The target is an RWD domain-containing protein from Entamoeba, possibly a single domain of it. Its site spans a helical stretch, neighbouring strands and their connecting loops, and the binder is an antibody Fv.

Target sequence: MSVKKPRFAVLLEDCENGQHGNLTFVSYFLQNEDDTSLSNWNGEFLFKDGSSLSFTVKCPEQYPAEVPEVTFKKVPRCTSKIQFNRNTISPVCQICKDWLNIDYNKRNLDALFTLIHDNLK

Starting Fv: VH: QVQLVQSGAEMKKPGASVKVSCKASGYSSTYNDLHWVRQAPGQGLEWMGWIFLMKGTANYAQKFQDWVTMTRDTSINTAYMELRLRSDDTAVYYCARDLGNRKGDGKNDWGQGTLVTVSS VL: DIQMTQSPSFLSASVGDRVTITCRASQGIGYYAAWYQQKPGKAPKLLIYAANRLQRGVPSRFGGSGSGTEFTLTISSLQPEDFATYYCQQYLKRSVTFGPGTKVEIK

Co-folded model of the target and the binder:
């Protein structure tokens, strides 16, 4: 379909995708399950050695037209495609541009975390 | 804290259906899956499926695909599992949240269980 | 379909003993393994998630280890209240599988 999905519909799919384990290298869920904005998330990347890398997500009002804000508790080692302002991924870095080049109706948290994961060392 | 309260025990004959309810006491989000798990007397735990409460979409274990229907009524915070019964379906039926604690927030809550007895 | 097996099916041990229960997945599940304790007439209680993370409120004598296809639950010093059946569980993706259970009885 060429009709753009409403913000809430994308976020609802994000809730489903997170709970259903579509990605096995990351776990993510709402910070407060009572927050009907569906905008604030916790997550962690999960590594084979049993270690993890915790982060938070804030989905802006214009999501998915604008990239979500991803903030790590600890800045990870990554390729040059990810740049940080303090602990937050810079919205002008290459993975954010790559995410915005995804077809509008396919932009979601799974796609973002896949791009991030592909660039973690 | 959410408590999952299930409907009472049922006695049924083979060929009948049973509809077990699971009500969240207190405030509960609909942006979560609710799982159903059963346990025959003296047997292990058997996962039946989940329902995503907001949409009412369900994913059933293959064994139950043609026999179980999971529904919900979000206005009263209640989920339902309906099963077309055979003689070997005597079991305690549980509802549960976040099996495996995927969220990591400690909210793996279980209902108290509902005994369904199937006798001819 | 990911199958889970457990060994032993049954064990008898004394208070203070170290107890080890093993679980095997039919294919790799990474760290997506959990352990539950169930007492007669009660719903299961989560002990361990993500293979080795202790659920809040669970005594530190319980521990988990393993990854991939092999997982272990250890009770370092068995207590009278640990008399129960223990289940492993995989939750890699959309579906869930429980192991057949291990019944622990106190001598």
């Amino acid at each position: 379909m060429s009709v753009k999905k409403p913000r809430f519909a994308v976020l609802l799919e994000d809730c489903e995708n997170g709970q259903h384990g579509n990605l096995t290298f990351v776990s993510y869920f709402l910070q407060n399950e009572d927050d009907t904005s569906l905008s604030n998330w916790n997550g962690e990347f999960l590594f084979k050695d049993g270690s993890s890398l915790s982060f938070t997500v804030k989905c802006p009002e214009q999501y998915p037209a604008e990239v979500p804000e991803v903030t790590f508790k600890k800045v990870p080692r990554c390729t040059s495609k990810i740049q940080f302002n303090r602990n937050t991924i810079s919205p002008v870095c290459q993975i954010c541009k790559d995410w915005l080049n995804i077809d509008y109706n396919k932009r979601n948290l799974d796609a973002l975390f896949t791009l991030i994961h592909d660039n973690l060392k | 804290q959410v408590q999952l309260v299930q409907s009472g025990a049922e006695m049924k004959k083979p060929g009948a259906s049973v509809k077990v309810s699971c009500k969240a006491s207190g405030y509960s989000s609909t942006y979560n899956d609710l799982h159903w798990v059963r346990q025959a007397p003296g047997q292990g735990l058997e996962w039946m499926g989940w329902i995503f409460l907001m949409k009412g979409t369900a994913n059933y274990a293959q064994k139950f695909q043609d026999w179980v229907t999971m529904t919900r009524d979000t206005s009263i915070n209640t989920a339902y599992m309906e099963l077309r019964l055979r003689s070997d379906d005597t079991a305690v039926y549980y509802c549960a949240r976040d099996l495996g604690n995927r969220k990591g927030d400690g909210k793996n809550d279980w209902g108290q269980g509902t005994l369904v007895t199937v006798s001819s | 379909d990911i199958q889970m097996t457990q060994s032993p099916s049954f064990l008898s041990a004394s208070v203070g003993d170290r107890v080890t229960i093993t679980c095997r997945a039919s294919q790799g599940i990474g760290y997506y393994a959990a352990w539950y304790q169930q007492k007669p007439g009660k719903a299961p209680k989560l002990l361990i998630y993500a293979a080795n993370r202790l659920q809040r409120g669970v005594p530190s004598r319980f521990g988990g280890s393993g990854s991939g296809t092999e997982f272990t639950l250890t009770i370092s010093s068995l207590q009278p209240e640990d008399f129960a059946t223990y289940y492993c569980q995989q939750y890699l993706k959309r579906s869930v599988t429980f192991g057949p259970g291990t019944k622990v009885e106190i001598k």

Numbering is sequential along each chain. Antibody residues are marked heavy or light, and all others belong to the target. Structures and changes in binding are computed, not measured. The starting Fv is the first baseline.

Heavy Y27L/F52L is a far poorer predicted binder. In the baseline, heavy Tyr27 rests on Asp34, and heavy Phe52 on Leu12 and Glu16. The variant cannot be placed reliably, so the loss of ring surface is only a possible cause.

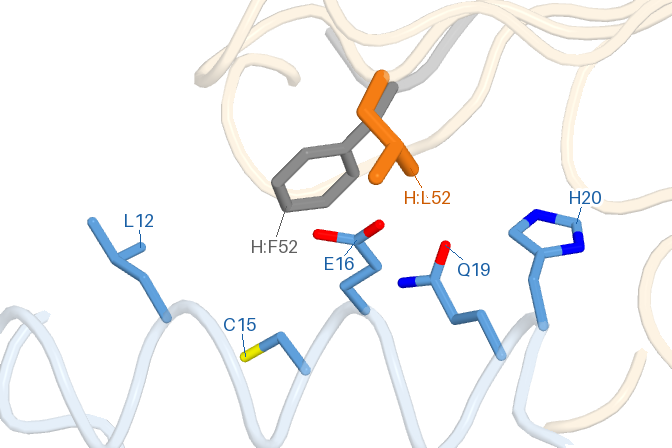
Heavy F52L near Leu12 and Glu16, with the old side chain gray, the new one orange and target residues blue. Here and below, any dashes link polar atoms that lie close in one sampled model; the description keeps to bonds found in a majority of the models.

Heavy Y31F/light Y32S is expected to reduce affinity. Heavy Phe31 keeps Leu12 and Leu38 and adds Thr36, but loses Phe8 and Leu30. Light Tyr32 lies against Thr24 and Leu46 and hydrogen-bonds to the Thr24 backbone, whereas serine only grazes Gly21. Either loss of packing could be responsible.

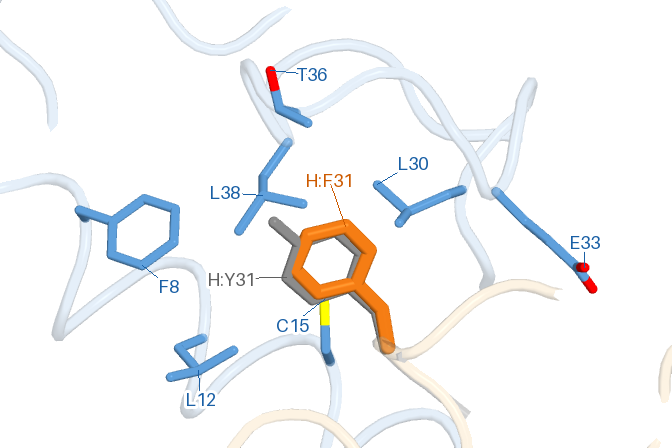
Heavy Y31F among Phe8, Leu12, Leu30 and Leu38.

Heavy Y31N/K107M is predicted to be severely damaging, and yields no dependable pose. It puts a small polar residue against the hydrophobic patch covered by heavy Tyr31 and removes the salt bridge from heavy Lys107 to Glu33.

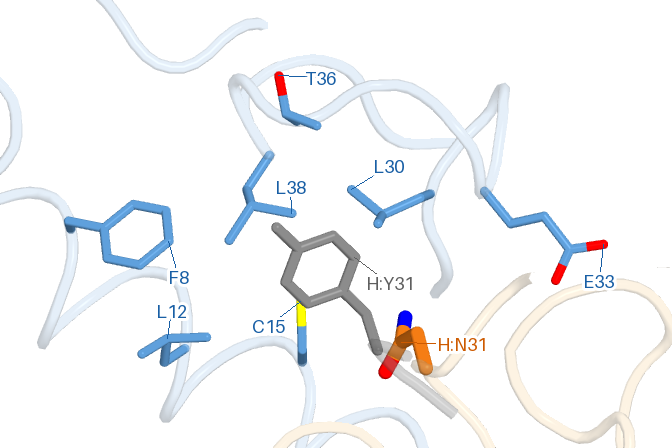
Heavy Y31N beside Phe8, Leu12 and Leu38.

Heavy M54F/light Y32F is a better predicted binder and becomes the baseline. In CDR-H2, heavy Met54 touches only Leu12, while phenylalanine also reaches Phe8, plausibly covering more of the hydrophobic patch. Light Phe32 gives up the hydrogen bond but stays against Thr24 and Leu46. Heavy Tyr31 trades Leu30 for Thr36.

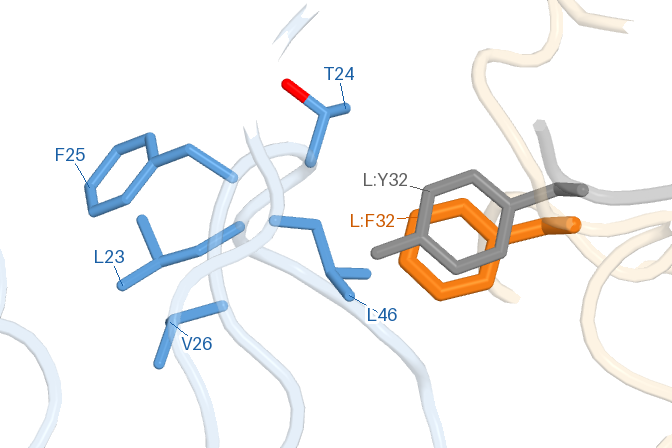
Light Y32F beside Thr24 and Leu46.

Heavy F54D/R97Y is expected to reduce affinity sharply. No reliable complex emerges, but both mutations are chemically unpromising: one brings a carboxylate to Phe8 and Leu12, and the other removes the salt bridge from heavy Arg97 to Glu33.

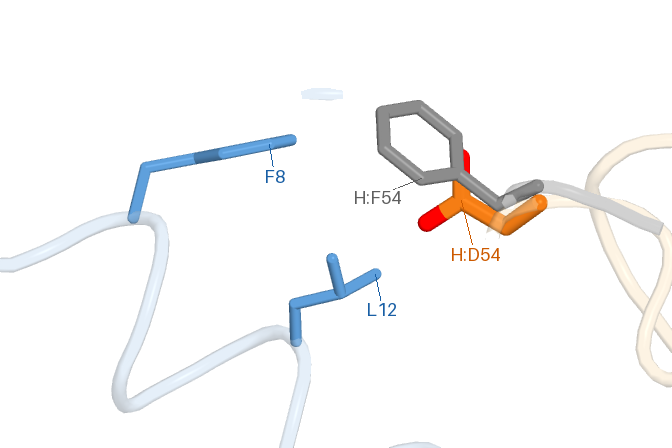
Heavy F54D near Phe8 and Leu12, with the variant overlaid on the baseline pose.

Heavy S29R/Y31N is a much poorer predicted binder, with an uncertain pose. It replaces heavy Ser29, which hydrogen-bonds to the Glu33 backbone, and again takes the heavy Tyr31 ring off the hydrophobic patch. The asparagine, shared with an earlier large loss, is the likelier cause.

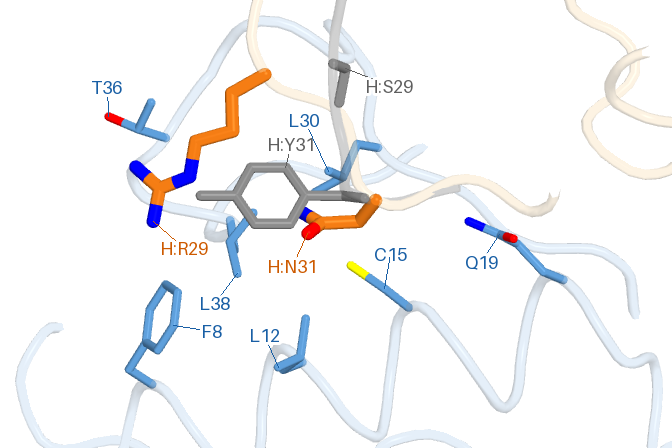
Heavy Y31N and S29R near Phe8, Leu12, Gln19 and Leu38.

Heavy W50Q/F52R is predicted to be highly damaging. Heavy Trp50 ordinarily lies against His20, and heavy Phe52 against Leu12 and Glu16. The new contacts cannot be established, but flexible polar side chains probably substitute badly for rings on this helical surface.

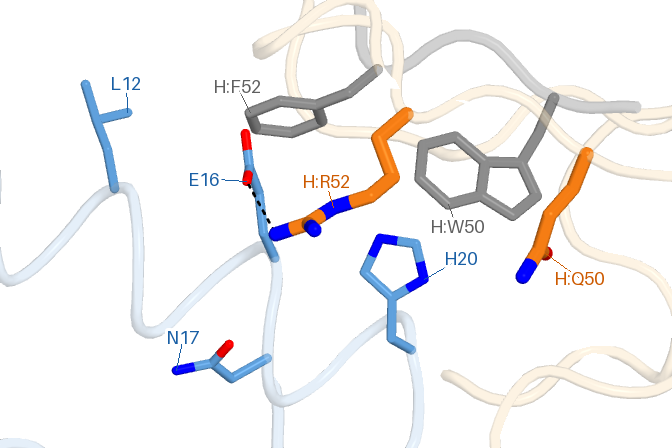
Heavy F52R and W50Q facing Leu12, Glu16 and His20.

Heavy K55L/light R94S is a poorer predicted binder. Heavy Lys55 lays its aliphatic stem along Leu12 and Glu16 and forms a salt bridge with the latter, while leucine hardly reaches either. Light Ser94 retains the backbone hydrogen bond to His20, so suspicion falls mainly on the lost lysine.

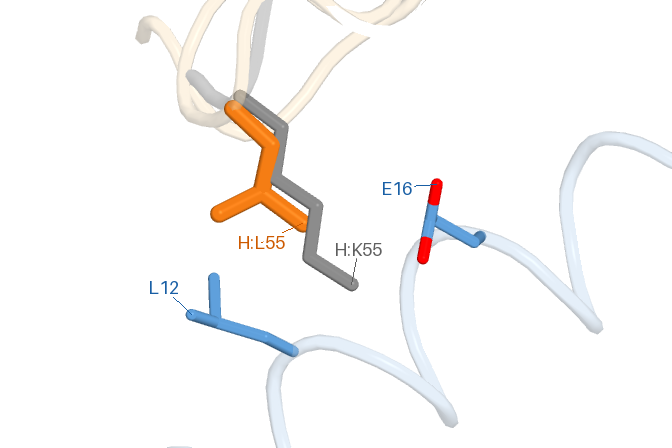
Heavy K55L beside Leu12 and Glu16.

Heavy D33L/K103I is expected to lower affinity. Heavy Leu33 contacts Gln19 and His20 but cannot make the aspartate's hydrogen bond to His20. Heavy Lys103 in CDR-H3 meets Phe29 and pairs with Glu33 in this baseline, whereas isoleucine finds no stable partner. Hydrophobic side chains apparently do not repay the lost polar contacts.

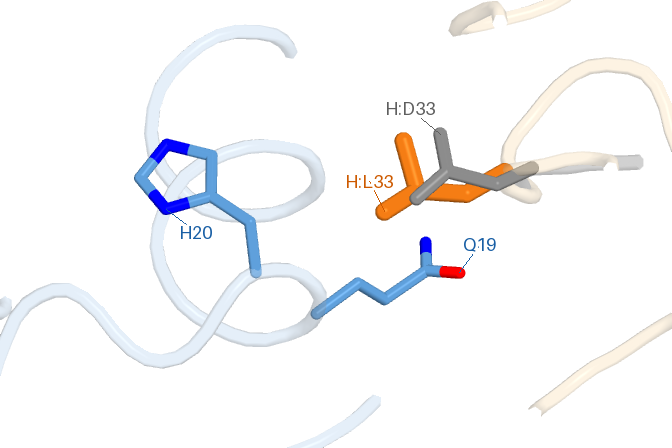
Heavy D33L beside Gln19 and His20.

Heavy S29R/Y31L is predicted to be damaging. Heavy Arg29 makes no persistent contact in place of the serine's hold on Glu33. Heavy Leu31 has a backbone hydrogen bond to Gln19 but none of the packing on Phe8, Leu12, Thr36 and Leu38, suggesting that hydrophobicity alone is insufficient here.

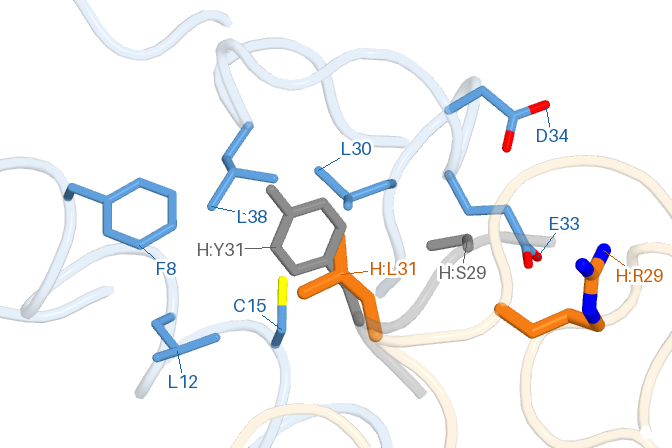
Heavy Y31L and S29R near Phe8, Leu12, Glu33 and Leu38.

Heavy N32L/D98I is a far poorer predicted binder and has no trustworthy pose. Removing heavy Asp98 should relieve repulsion with Glu33, but heavy Asn32 also loses its hydrogen bond to that residue. Two nonpolar side chains may leave the target's carboxylate poorly satisfied.

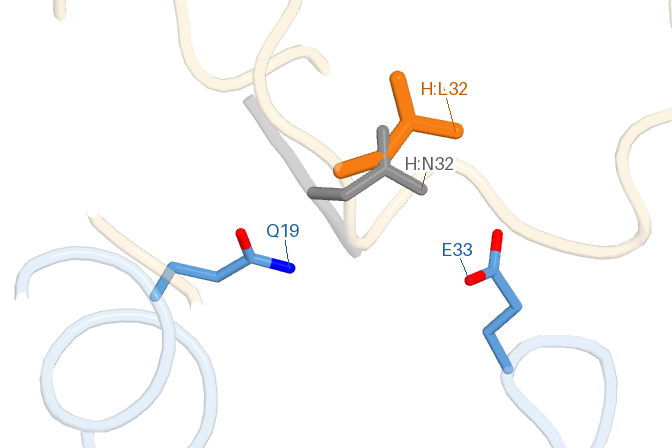
Heavy N32L near Gln19 and Glu33, with the variant overlaid on the baseline pose.

Heavy S29R/light F32Y is predicted to be tolerated, with no clear change, and is not retained. Heavy Arg29 now forms a salt bridge with Glu33 in place of the serine's backbone hydrogen bond, and light Tyr32 restores the bond to Thr24. Unless these effects cancel, the earlier losses with S29R mainly reflect the replacement of heavy Tyr31.

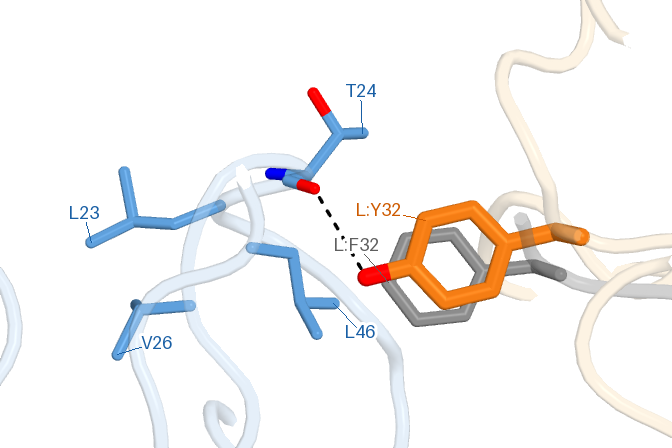
Light F32Y beside Thr24 and Leu46.

Heavy N32R/light Y91L is expected to enhance affinity and becomes the baseline. In CDR-H1, heavy Arg32 replaces a hydrogen bond to Glu33 with a salt bridge and packing. In CDR-L3, light Leu91 settles against His20, where tyrosine has no lasting target contact. Light Tyr31 also gains Phe47, and light Phe32 gains Ser27. Either mutation could supply the benefit.

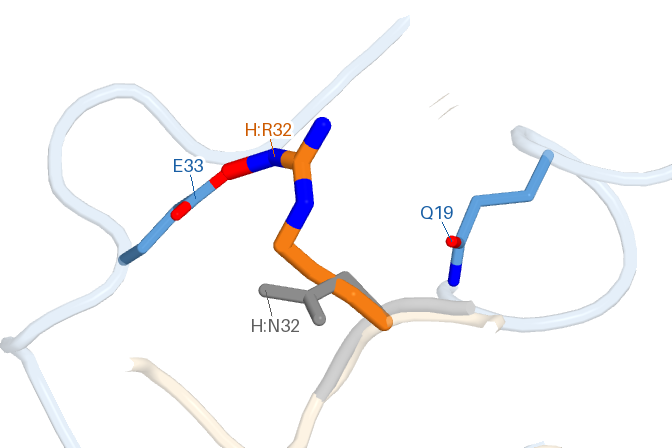
Heavy N32R beside Gln19 and Glu33.

Heavy T57R/light Y31N leaves predicted affinity about the same, and the baseline stands. Heavy Thr57 only brushes Glu16, while arginine forms a salt bridge with it. Light Asn31 keeps Leu46 and moves its hydrogen bond from the Lys48 backbone to that of Phe47, but loses packing on both. Heavy Arg97 also loses its Glu33 salt bridge, so gains and losses may balance.

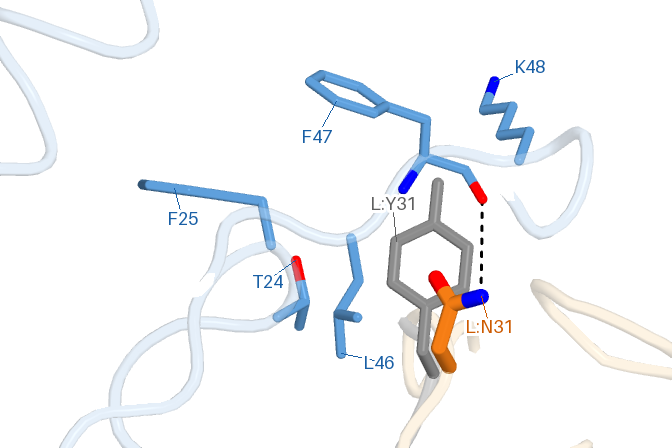
Light Y31N beside Leu46, Phe47 and Lys48.

Heavy K103Y/D105N is predicted to be strongly damaging. Heavy Tyr103 spreads over Ser27, Tyr28 and Phe29 but forfeits the Glu33 salt bridge, while heavy Asn105 removes a negative charge near Glu33 and touches Phe29. Light Leu91 and light Arg94 lose their packing and backbone hydrogen bond, respectively, at His20, and light Phe32 leaves Ser27. The local gains seem to unseat the light chain.

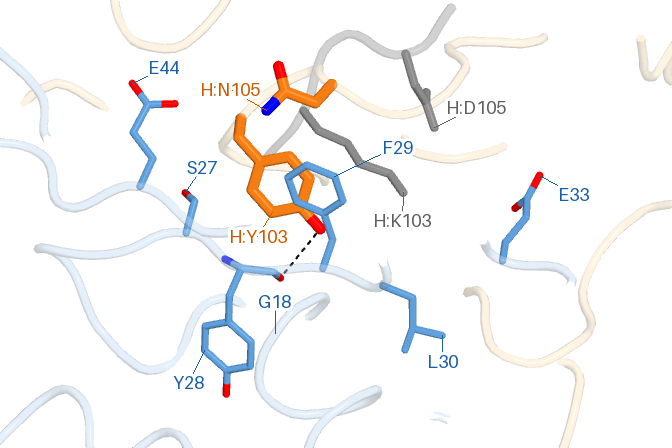
Heavy K103Y and D105N near Ser27, Tyr28, Phe29 and Glu33.

Heavy Y31E/light Y31F is expected to reduce affinity greatly. Of the tyrosine's partners, heavy Glu31 keeps only Leu38, and it brings charge to a hydrophobic patch near Glu33. Light Phe31 preserves packing on Leu46, Phe47 and Lys48 but loses the hydrogen bond, and light Leu91 leaves His20. The glutamate is the more probable cause.

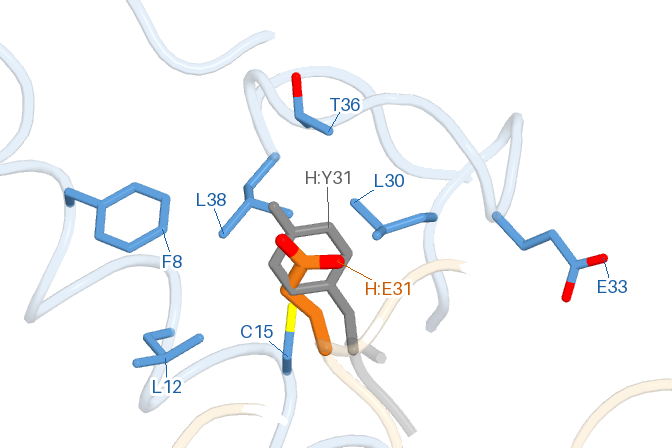
Heavy Y31E among Phe8, Leu12, Glu33 and Leu38.

The best design overall carries heavy N32R/M54F and light Y32F/Y91L. It is a far better predicted binder than the starting Fv, and its interface is modelled with confidence.

Final Fv: VH: QVQLVQSGAEMKKPGASVKVSCKASGYSSTYRDLHWVRQAPGQGLEWMGWIFLFKGTANYAQKFQDWVTMTRDTSINTAYMELRLRSDDTAVYYCARDLGNRKGDGKNDWGQGTLVTVSS VL: DIQMTQSPSFLSASVGDRVTITCRASQGIGYFAAWYQQKPGKAPKLLIYAANRLQRGVPSRFGGSGSGTEFTLTISSLQPEDFATYYCQQLLKRSVTFGPGTKVEIK

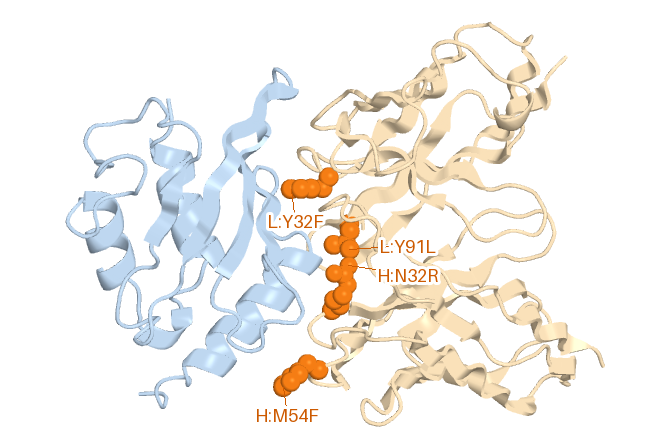
The final complex, with the target pale blue, the Fv pale orange and side chains differing from the start as orange spheres.

Because the mutations come in pairs, preferences at single positions are inferences. The predictions favor aromatic coverage of the hydrophobic patch around Phe8, Leu12 and Leu38, supplied by heavy Tyr31, Phe52 and Phe54. Every variant that replaces one of these rings fares worse, even with phenylalanine at heavy 31.

They also favor positive partners for the target's glutamates: heavy Arg32, Arg97 and Lys103 for Glu33, and heavy Lys55 for Glu16. Further arginines at heavy 29 or 57 bring no clear gain in the pairs tested. His20 is best served by packing from heavy Trp50 and light Leu91, with hydrogen bonds from heavy Asp33 and the light Arg94 backbone. Thr24 and Leu46 suit a ring at light 32, whose hydroxyl appears dispensable.

The changes to avoid are small polar or acidic residues on the hydrophobic patch, uncharged replacements for the salt-bridging residues, and CDR-H3 changes that add local packing while loosening the light chain's hold on His20.